Tuning a nanobody against very short patch repair endonuclease

The nanobody covers a patch of helix, strand and loop toward the C-terminal end of bacterial very short patch repair endonuclease. On this surface, valines lie among glutamates, lysines and uncharged polar residues.

Target sequence: MADVHSVETRSYNMSQIKGKNTKPEMLVRKFLHANGFRYRLHVKDMPGRPDIILPKYKTVIFINGCFWHGHEGCKYYVIPKTRTDWWRQKINSNINNDRKACQKLTENQWNVIVIWECELRKDKLENTLKELLVKLGKT

Starting binder: EVQLVESGGGLVQAGGSLRLFCAASGFPIRYFQTAWLRQAPGKRREWVALINSNGILVYADSVKDRFTISRDNAKNTVSLQMNSLKPEDTAIYFCARPGSGGRYLWGQGTQVTVSS

Predicted complex (target, then binder):
Amino acid sequence: MADVHSVETRSYNMSQIKGKNTKPEMLVRKFLHANGFRYRLHVKDMPGRPDIILPKYKTVIFINGCFWHGHEGCKYYVIPKTRTDWWRQKINSNINNDRKACQKLTENQWNVIVIWECELRKDKLENTLKELLVKLGKT
Amino acid sequence: EVQLVESGGGLVQAGGSLRLFCAASGFPIRYFQTAWLRQAPGKRREWVALINSNGILVYADSVKDRFTISRDNAKNTVSLQMNSLKPEDTAIYFCARPGSGGRYLWGQGTQVTVSS
Repeated sequence: MADVHSVETRSYNMSQIKGKNTKPEMLVRKFLHANGFRYRLHVKDMPGRPDIILPKYKTVIFINGCFWHGHEGCKYYVIPKTRTDWWRQKINSNINNDRKACQKLTENQWNVIVIWECELRKDKLENTLKELLVKLGKT
Repeated sequence: EVQLVESGGGLVQAGGSLRLFCAASGFPIRYFQTAWLRQAPGKRREWVALINSNGILVYADSVKDRFTISRDNAKNTVSLQMNSLKPEDTAIYFCARPGSGGRYLWGQGTQVTVSS
């Protein structure tokens, strides 16, 4: 290994080639790392426990599963026909918790970015990641 | 060029209303949380209202129930409807959004003067 950038570049390229089975959160984290962003995970006591925290940018990123977080209008958000009321109540509870967490973060002047997992699928991935750079203030 | 331009300020009597506009150019306003702040003479700049990229609205206690922030993605603007204005609302009003490297992008400001 000649240097850290060489190892990271090769690892990132291999991940892009093997994009299948890559967790949506991992795709975003690897992209941020490759573009020079420092981020933190598992920050204690953050409302809603954001998946990715960028303190320098006072920004948090939530990567939401479309079913569990009730992605309105999304083909991956379909309430099961079995125990429908239970699932509806459960998902509504998640939606309410998401709203409350976003409110608290926004009141503390955090910039909140939400990425839905469907936006990280192969056909949308490149555009979603380019938009993320814009949302972080990159030109 | 990336910029924000405020407008709609003016002189208004107490109890009156004004609507401020923040026009964004060079970027889609919908991607950014956008805040209105104000600075009264001799005072520090204070935040007033905020709309985040997810549509969540936040207001300072002093303007809650009187001011309404909104965003028009088609016109690429954020506006501030100010009702029941008081002399204490007299200030230069700025809109701002997150910028590069954790810095904010600011507009030039628009003056609001509320006479008794």

All structures and binding outcomes here are computed rather than measured. Each mutant is made from the baseline, the best binder so far.

1. Problem: Is predicted binding worse or better after mutating asparagine 52 to serine in CDR2? Solution: Worse, so the starting binder remains the baseline. Asn52 hydrogen-bonds to target Thr106 and rests against it. The shorter serine may not reach as far, but the mutant cannot be placed reliably enough to tell.

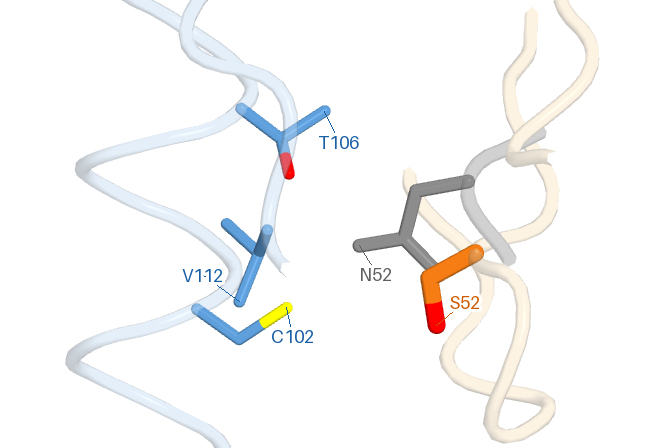
Asparagine 52 to serine, with the old side chain gray, the new one orange, and target Cys102, Thr106 and Val112 blue. Here and below, any dashes link polar atoms that lie close in one sampled model; the discussion ignores those that don't recur across predictions.

2. Problem: Identify the impact of tyrosine 31 to aspartate, in CDR1, on predicted binding strength. Solution: It decreases, and the mutation is dropped. Tyr31 lies against target Glu131, Val134 and Lys135 and hydrogen-bonds to the glutamate. The mutant's position is uncertain, but aspartate plausibly gives up nonpolar contact while bringing a like charge near Glu131.

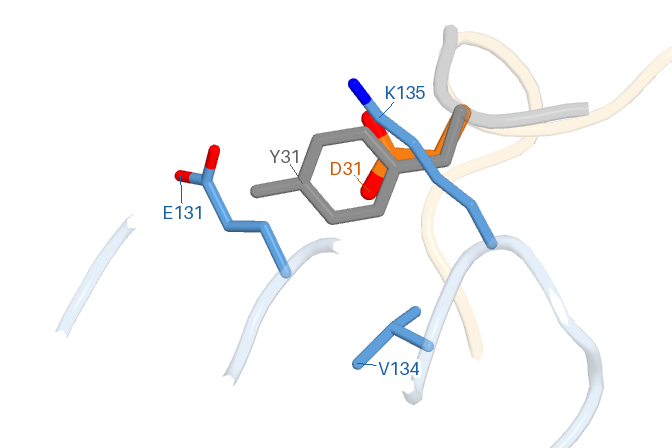
Tyrosine 31 to aspartate, beside target Glu131, Val134 and Lys135.

3. Problem: Imagine a binder differing from the baseline only by serine 53 to threonine and leucine 57 to proline, both in CDR2. How would its predicted affinity compare? Solution: It is lower, and the baseline stands. Ser53 hydrogen-bonds to the backbone of target Val112, while Leu57 only grazes target Gln103. Proline may distort the binder's backbone, or threonine may crowd that bond, but no dependable structure emerges and neither mutation is tested alone.

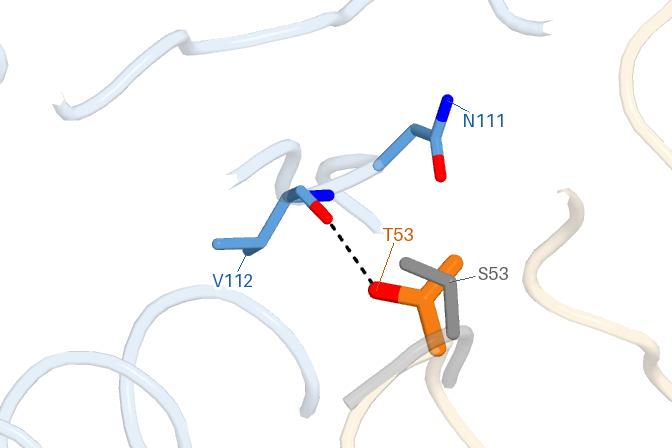
Serine 53 to threonine, beside target Asn111 and Val112.

4. Problem: Does tyrosine 31 to leucine make the modelled binder less effective? Solution: No, more effective, and this mutant becomes the baseline. Leucine loses the hydrogen bond to target Glu131 but still sits against Glu131, Val134 and Lys135, while binder Arg30 gains a salt bridge to that glutamate. A compact nonpolar side chain seems to suit this helix face, perhaps leaving the arginine room to pair.

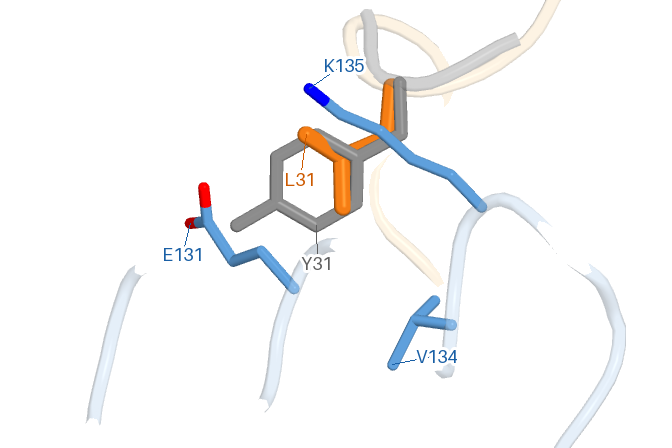
Tyrosine 31 to leucine, beside target Glu131, Val134 and Lys135.

5. Problem: Is the mutant with asparagine 52 to aspartate and, in CDR3, glycine 101 to asparagine a weaker or stronger partner? Solution: Weaker, by prediction, so neither is kept. Asp52 loses the hold on target Thr106 and merely brushes Val114, while binder position 101 stays at the margin, near target Lys56. The binder shifts, bringing its Tyr104 onto target Gln109 and its Ile56 off target Cys102. The lost hydrogen bond to Thr106 is one possible cause.

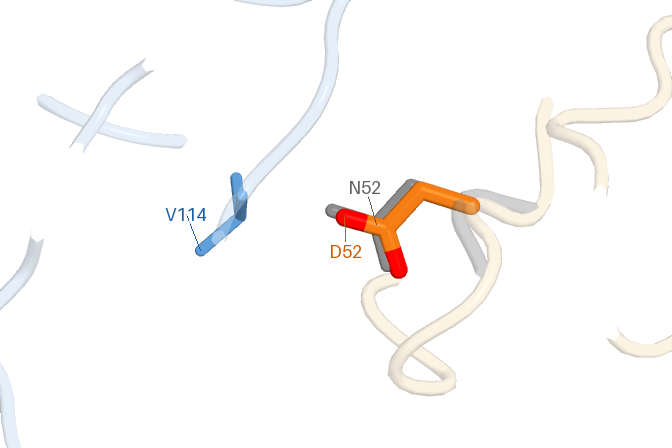
Asparagine 52 to aspartate near target Val114, with the old binder overlaid on the new pose.

6. Problem: Is predicted binding worse or better with phenylalanine 32 to methionine in CDR1? Solution: Better, and Met32 joins Leu31 in the baseline. Phenylalanine contacts target Val134 and Lys135, whereas methionine keeps only Val134. Binder Ser100 also gains a hydrogen bond between its backbone and that of target Gly137. A flexible chain may cover the valine while letting CDR3 settle more easily than a rigid ring does.

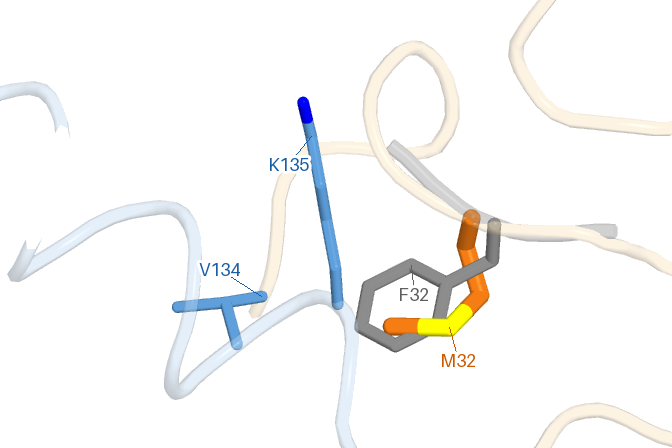
Phenylalanine 32 to methionine, beside target Val134 and Lys135.

7. Problem: Identify the impact of leucine 31 to lysine on computed binding strength. Solution: It falls sharply, and leucine stays. Lysine forms a salt bridge with target Glu131 and still touches Lys135, but loses Val134. The charge pair apparently cannot replace nonpolar contact with the valine, and the positive charge of target Lys135 may add repulsion.

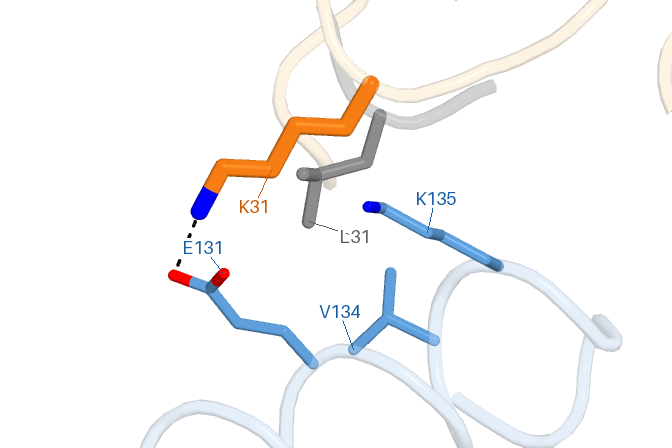
Leucine 31 to lysine, beside target Glu131, Val134 and Lys135.

8. Problem: Imagine the baseline with only glutamine 33 to asparagine, in CDR1. How would its predicted affinity compare? Solution: It is lower, so glutamine remains. Gln33 leans on target Asn111 and hydrogen-bonds to the Trp110 backbone. The shorter amide bonds instead to target Asn111 and the Val112 backbone. Binder Asn54 gains contact with target Val114, but framework Trp47 leaves target Gln109 and binder Ser100 loses its backbone bond. The new local bonds may cost the wider fit.

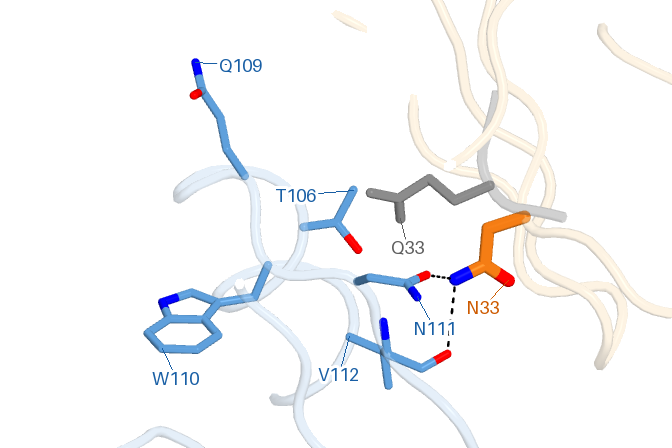
Glutamine 33 to asparagine, beside target Trp110, Asn111 and Val112.

9. Problem: Do asparagine 52 to arginine and leucine 57 to arginine make the modelled binder less effective? Solution: Yes, far less, and both are discarded. The mutations replace an amide bonded to target Thr106 and a leucine scarcely touching target Gln103. Two long, charged side chains may be hard to accommodate here, though the mutant yields no trustworthy arrangement to confirm this.

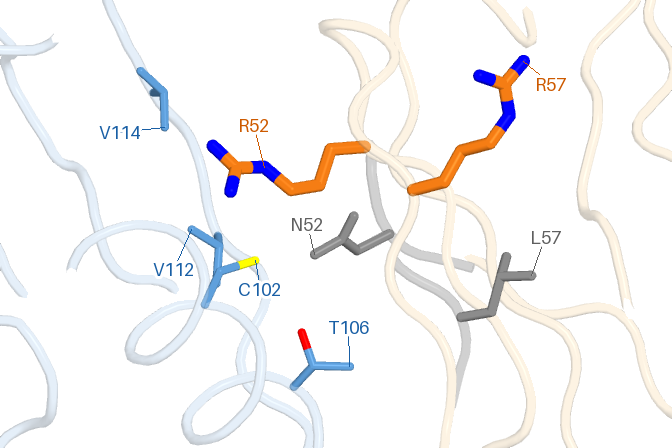
Asparagine 52 to arginine and leucine 57 to arginine, near target Cys102, Thr106, Val112 and Val114.

10. Problem: Does phenylalanine 27 to asparagine, in CDR1, give a weaker or stronger partner? Solution: Weaker in the model, and phenylalanine is retained. Phe27 hardly meets target Val134 and Thr139, whereas asparagine rests on Val134 and hydrogen-bonds to the backbone of target Lys138. These gains do not explain the result. The ring may support the shape of CDR1 itself.

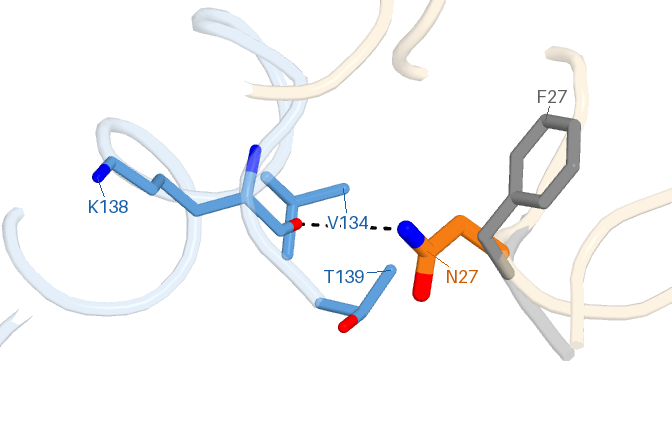
Phenylalanine 27 to asparagine, beside target Val134, Lys138 and Thr139.

11. Problem: Is predicted binding worse or better with proline 98 to serine in CDR3? Solution: Worse, leaving the baseline unchanged. Proline only skims target Asn111, Lys135 and Gly137, and serine skims Asn111 alone. Binder Asn54 gains contact with target Val114, but binder Ser100 loses its backbone bond to Gly137. Proline's rigidity may help hold the loop in place.

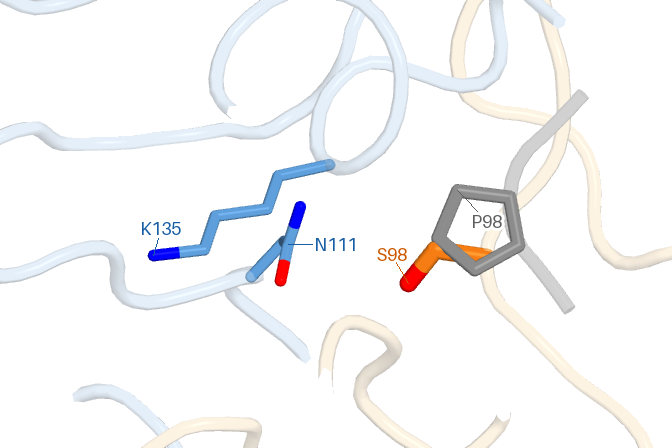
Proline 98 to serine, near target Asn111 and Lys135.

12. Problem: Identify the impact of leucine 31 to tyrosine on expected binding strength. Solution: It drops greatly, so Leu31 is kept. Leucine covers target Glu131, Val134 and Lys135, but the restored tyrosine just grazes Lys135. With methionine now beside it, tyrosine fails to recover its original contacts, which suggests that the two binder positions influence each other.

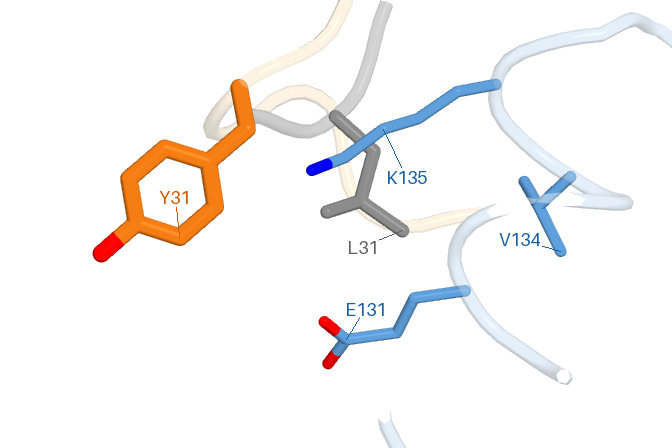
Leucine 31 to tyrosine, beside target Glu131, Val134 and Lys135.

13. Problem: Imagine the baseline with leucine 31 to phenylalanine and methionine 32 to isoleucine. How would its predicted affinity compare? Solution: It is much lower, and neither mutation is adopted. Both new residues reach target Val134, but Phe31 misses Lys135. Binder Ile56 and Val58 lose target Cys102 and Thr106, respectively, and binder Ser100 loses its backbone bond, although binder Asn54 gains target Val114. Shape seems to matter as well as nonpolar character, but the two mutations' effects cannot be separated.

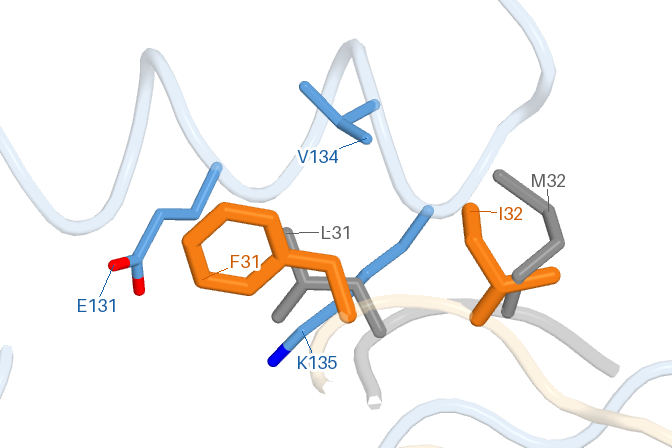
Leucine 31 to phenylalanine and methionine 32 to isoleucine, beside target Glu131, Val134 and Lys135.

14. Problem: Do leucine 50 to isoleucine and isoleucine 56 to valine, both in CDR2, make the modelled binder less effective? Solution: No, more effective, and both enter the baseline. Ile50 settles against target Thr106, which leucine scarcely reaches. Val56 gives up that threonine but keeps target Cys102 and Gln103. Binder Asn54 gains target Val114, and binder Arg97 hydrogen-bonds to the backbone of target Gly137. Together the new side chains may share the helix surface more comfortably.

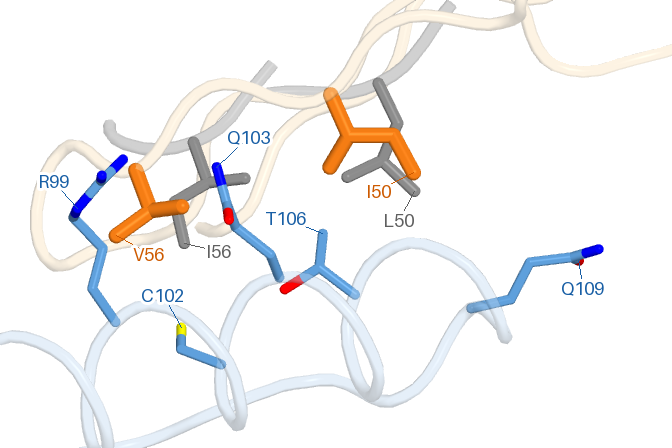
Leucine 50 to isoleucine and isoleucine 56 to valine, near target Cys102, Gln103, Thr106 and Gln109.

15. Problem: Is the mutant with asparagine 52 to serine and, in CDR3, glycine 99 to tyrosine a weaker or stronger partner? Solution: Stronger, by prediction, and it becomes the baseline. Asn52 by now has no hydrogen bond to target Thr106, so serine may cost less than it does in the starting binder. Both positions touch the target only lightly, before and after. Binder Arg97 moves its bond from the backbone of target Gly137 to that of Thr139, and binder Ser100 loses its side-chain bond to Gly137. These contacts neither explain the gain nor assign it to one mutation.

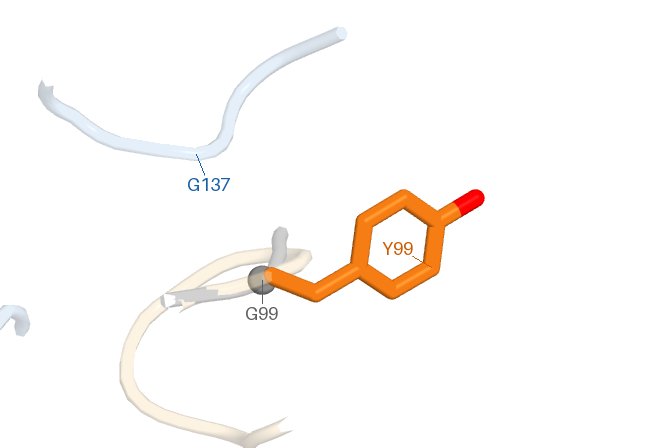
Glycine 99 to tyrosine, near target Gly137.

16. Problem: Is predicted binding worse or better with methionine 32 to phenylalanine? Solution: Far worse, so methionine stays. The ring keeps target Val134 and adds Lys135, and binder Ser53 gains a bond to the backbone of target Val112. However, binder Gln33, Arg97 and Ser100 lose their bonds to the target backbone at Val112, Thr139 and Gly137, respectively. The ring's extra contact seems to unsettle both CDR1 and CDR3.

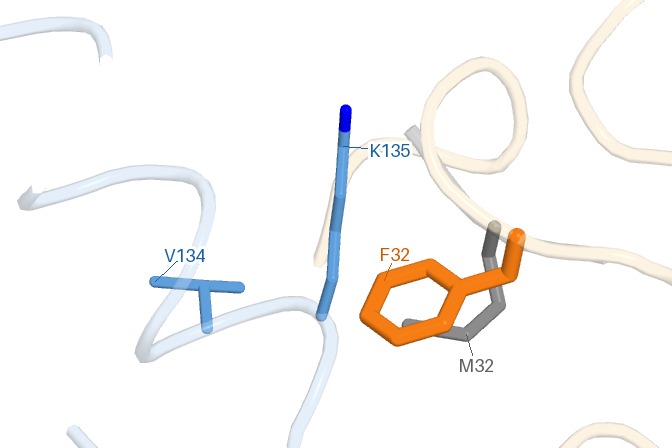
Methionine 32 to phenylalanine, beside target Val134 and Lys135.

17. Problem: Identify the impact of proline 98 to lysine with serine 100 to tyrosine on predicted binding strength. Solution: It decreases, and the baseline holds. Lys98 trades proline's contact with target Asn111 for packing and a backbone hydrogen bond at Gln109, to which binder Tyr104 also bonds. Tyr100 lies against target Tyr57 instead of bonding to Gly137. Binder Gln33 loses target Asn111 and Val112, and binder Trp47 loses Gln109. The new CDR3 contacts apparently displace more useful ones.

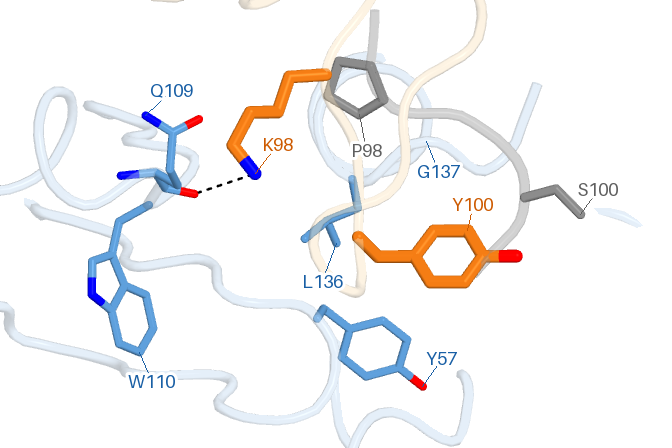
Proline 98 to lysine and serine 100 to tyrosine near target Tyr57, Gln109 and Gly137, with the old binder overlaid on the new pose.

The best design is mutant 15, which carries tyrosine 31 to leucine, phenylalanine 32 to methionine, leucine 50 to isoleucine, asparagine 52 to serine, isoleucine 56 to valine and glycine 99 to tyrosine. It is predicted to bind far better than the starting binder, and its interface is modelled with confidence.

Final binder: EVQLVESGGGLVQAGGSLRLFCAASGFPIRLMQTAWLRQAPGKRREWVAIISSNGVLVYADSVKDRFTISRDNAKNTVSLQMNSLKPEDTAIYFCARPYSGGRYLWGQGTQVTVSS

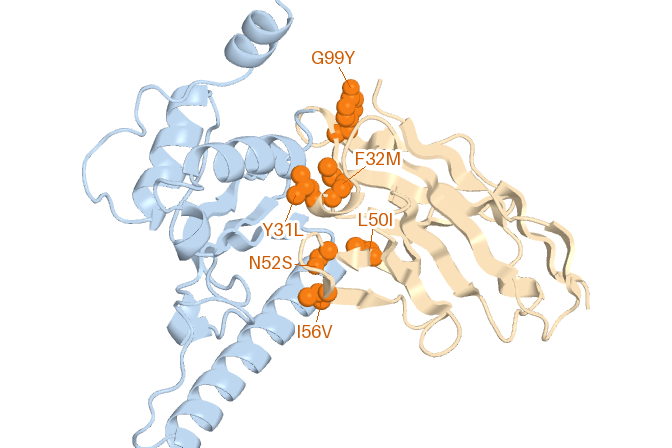
The final complex, with the target pale blue, the binder pale orange and side chains that differ from the start as orange spheres.

In CDR1, the predictions favor leucine at 31 and methionine at 32 as nonpolar cover for target Val134, with binder Arg30 supplying the charge that pairs with target Glu131. They prefer glutamine to asparagine at 33, where the longer amide bonds to the target backbone at Trp110 and Val112. In CDR2, the branched nonpolar side chains of Ile50, Val56 and Val58 cover the target helix from Cys102 to Glu107, while binder Asn54 meets target Val114. Framework Trp47 rests on target Gln109. In CDR3, Pro98 sits against target Asn111, with binder Arg97 and Ser100 bonding to the backbone of the target's C-terminal loop. Binder Ser52 and Tyr99 are supported only as a pair.

The predictions discourage charged residues or tyrosine at binder position 31, phenylalanine at 32, and small polar replacements for Phe27 or Pro98. Double mutants with a charge at 52, or with proline or arginine at 57, also fare poorly. A new salt bridge or hydrogen bond is best weighed against the contacts lost across the rest of the interface.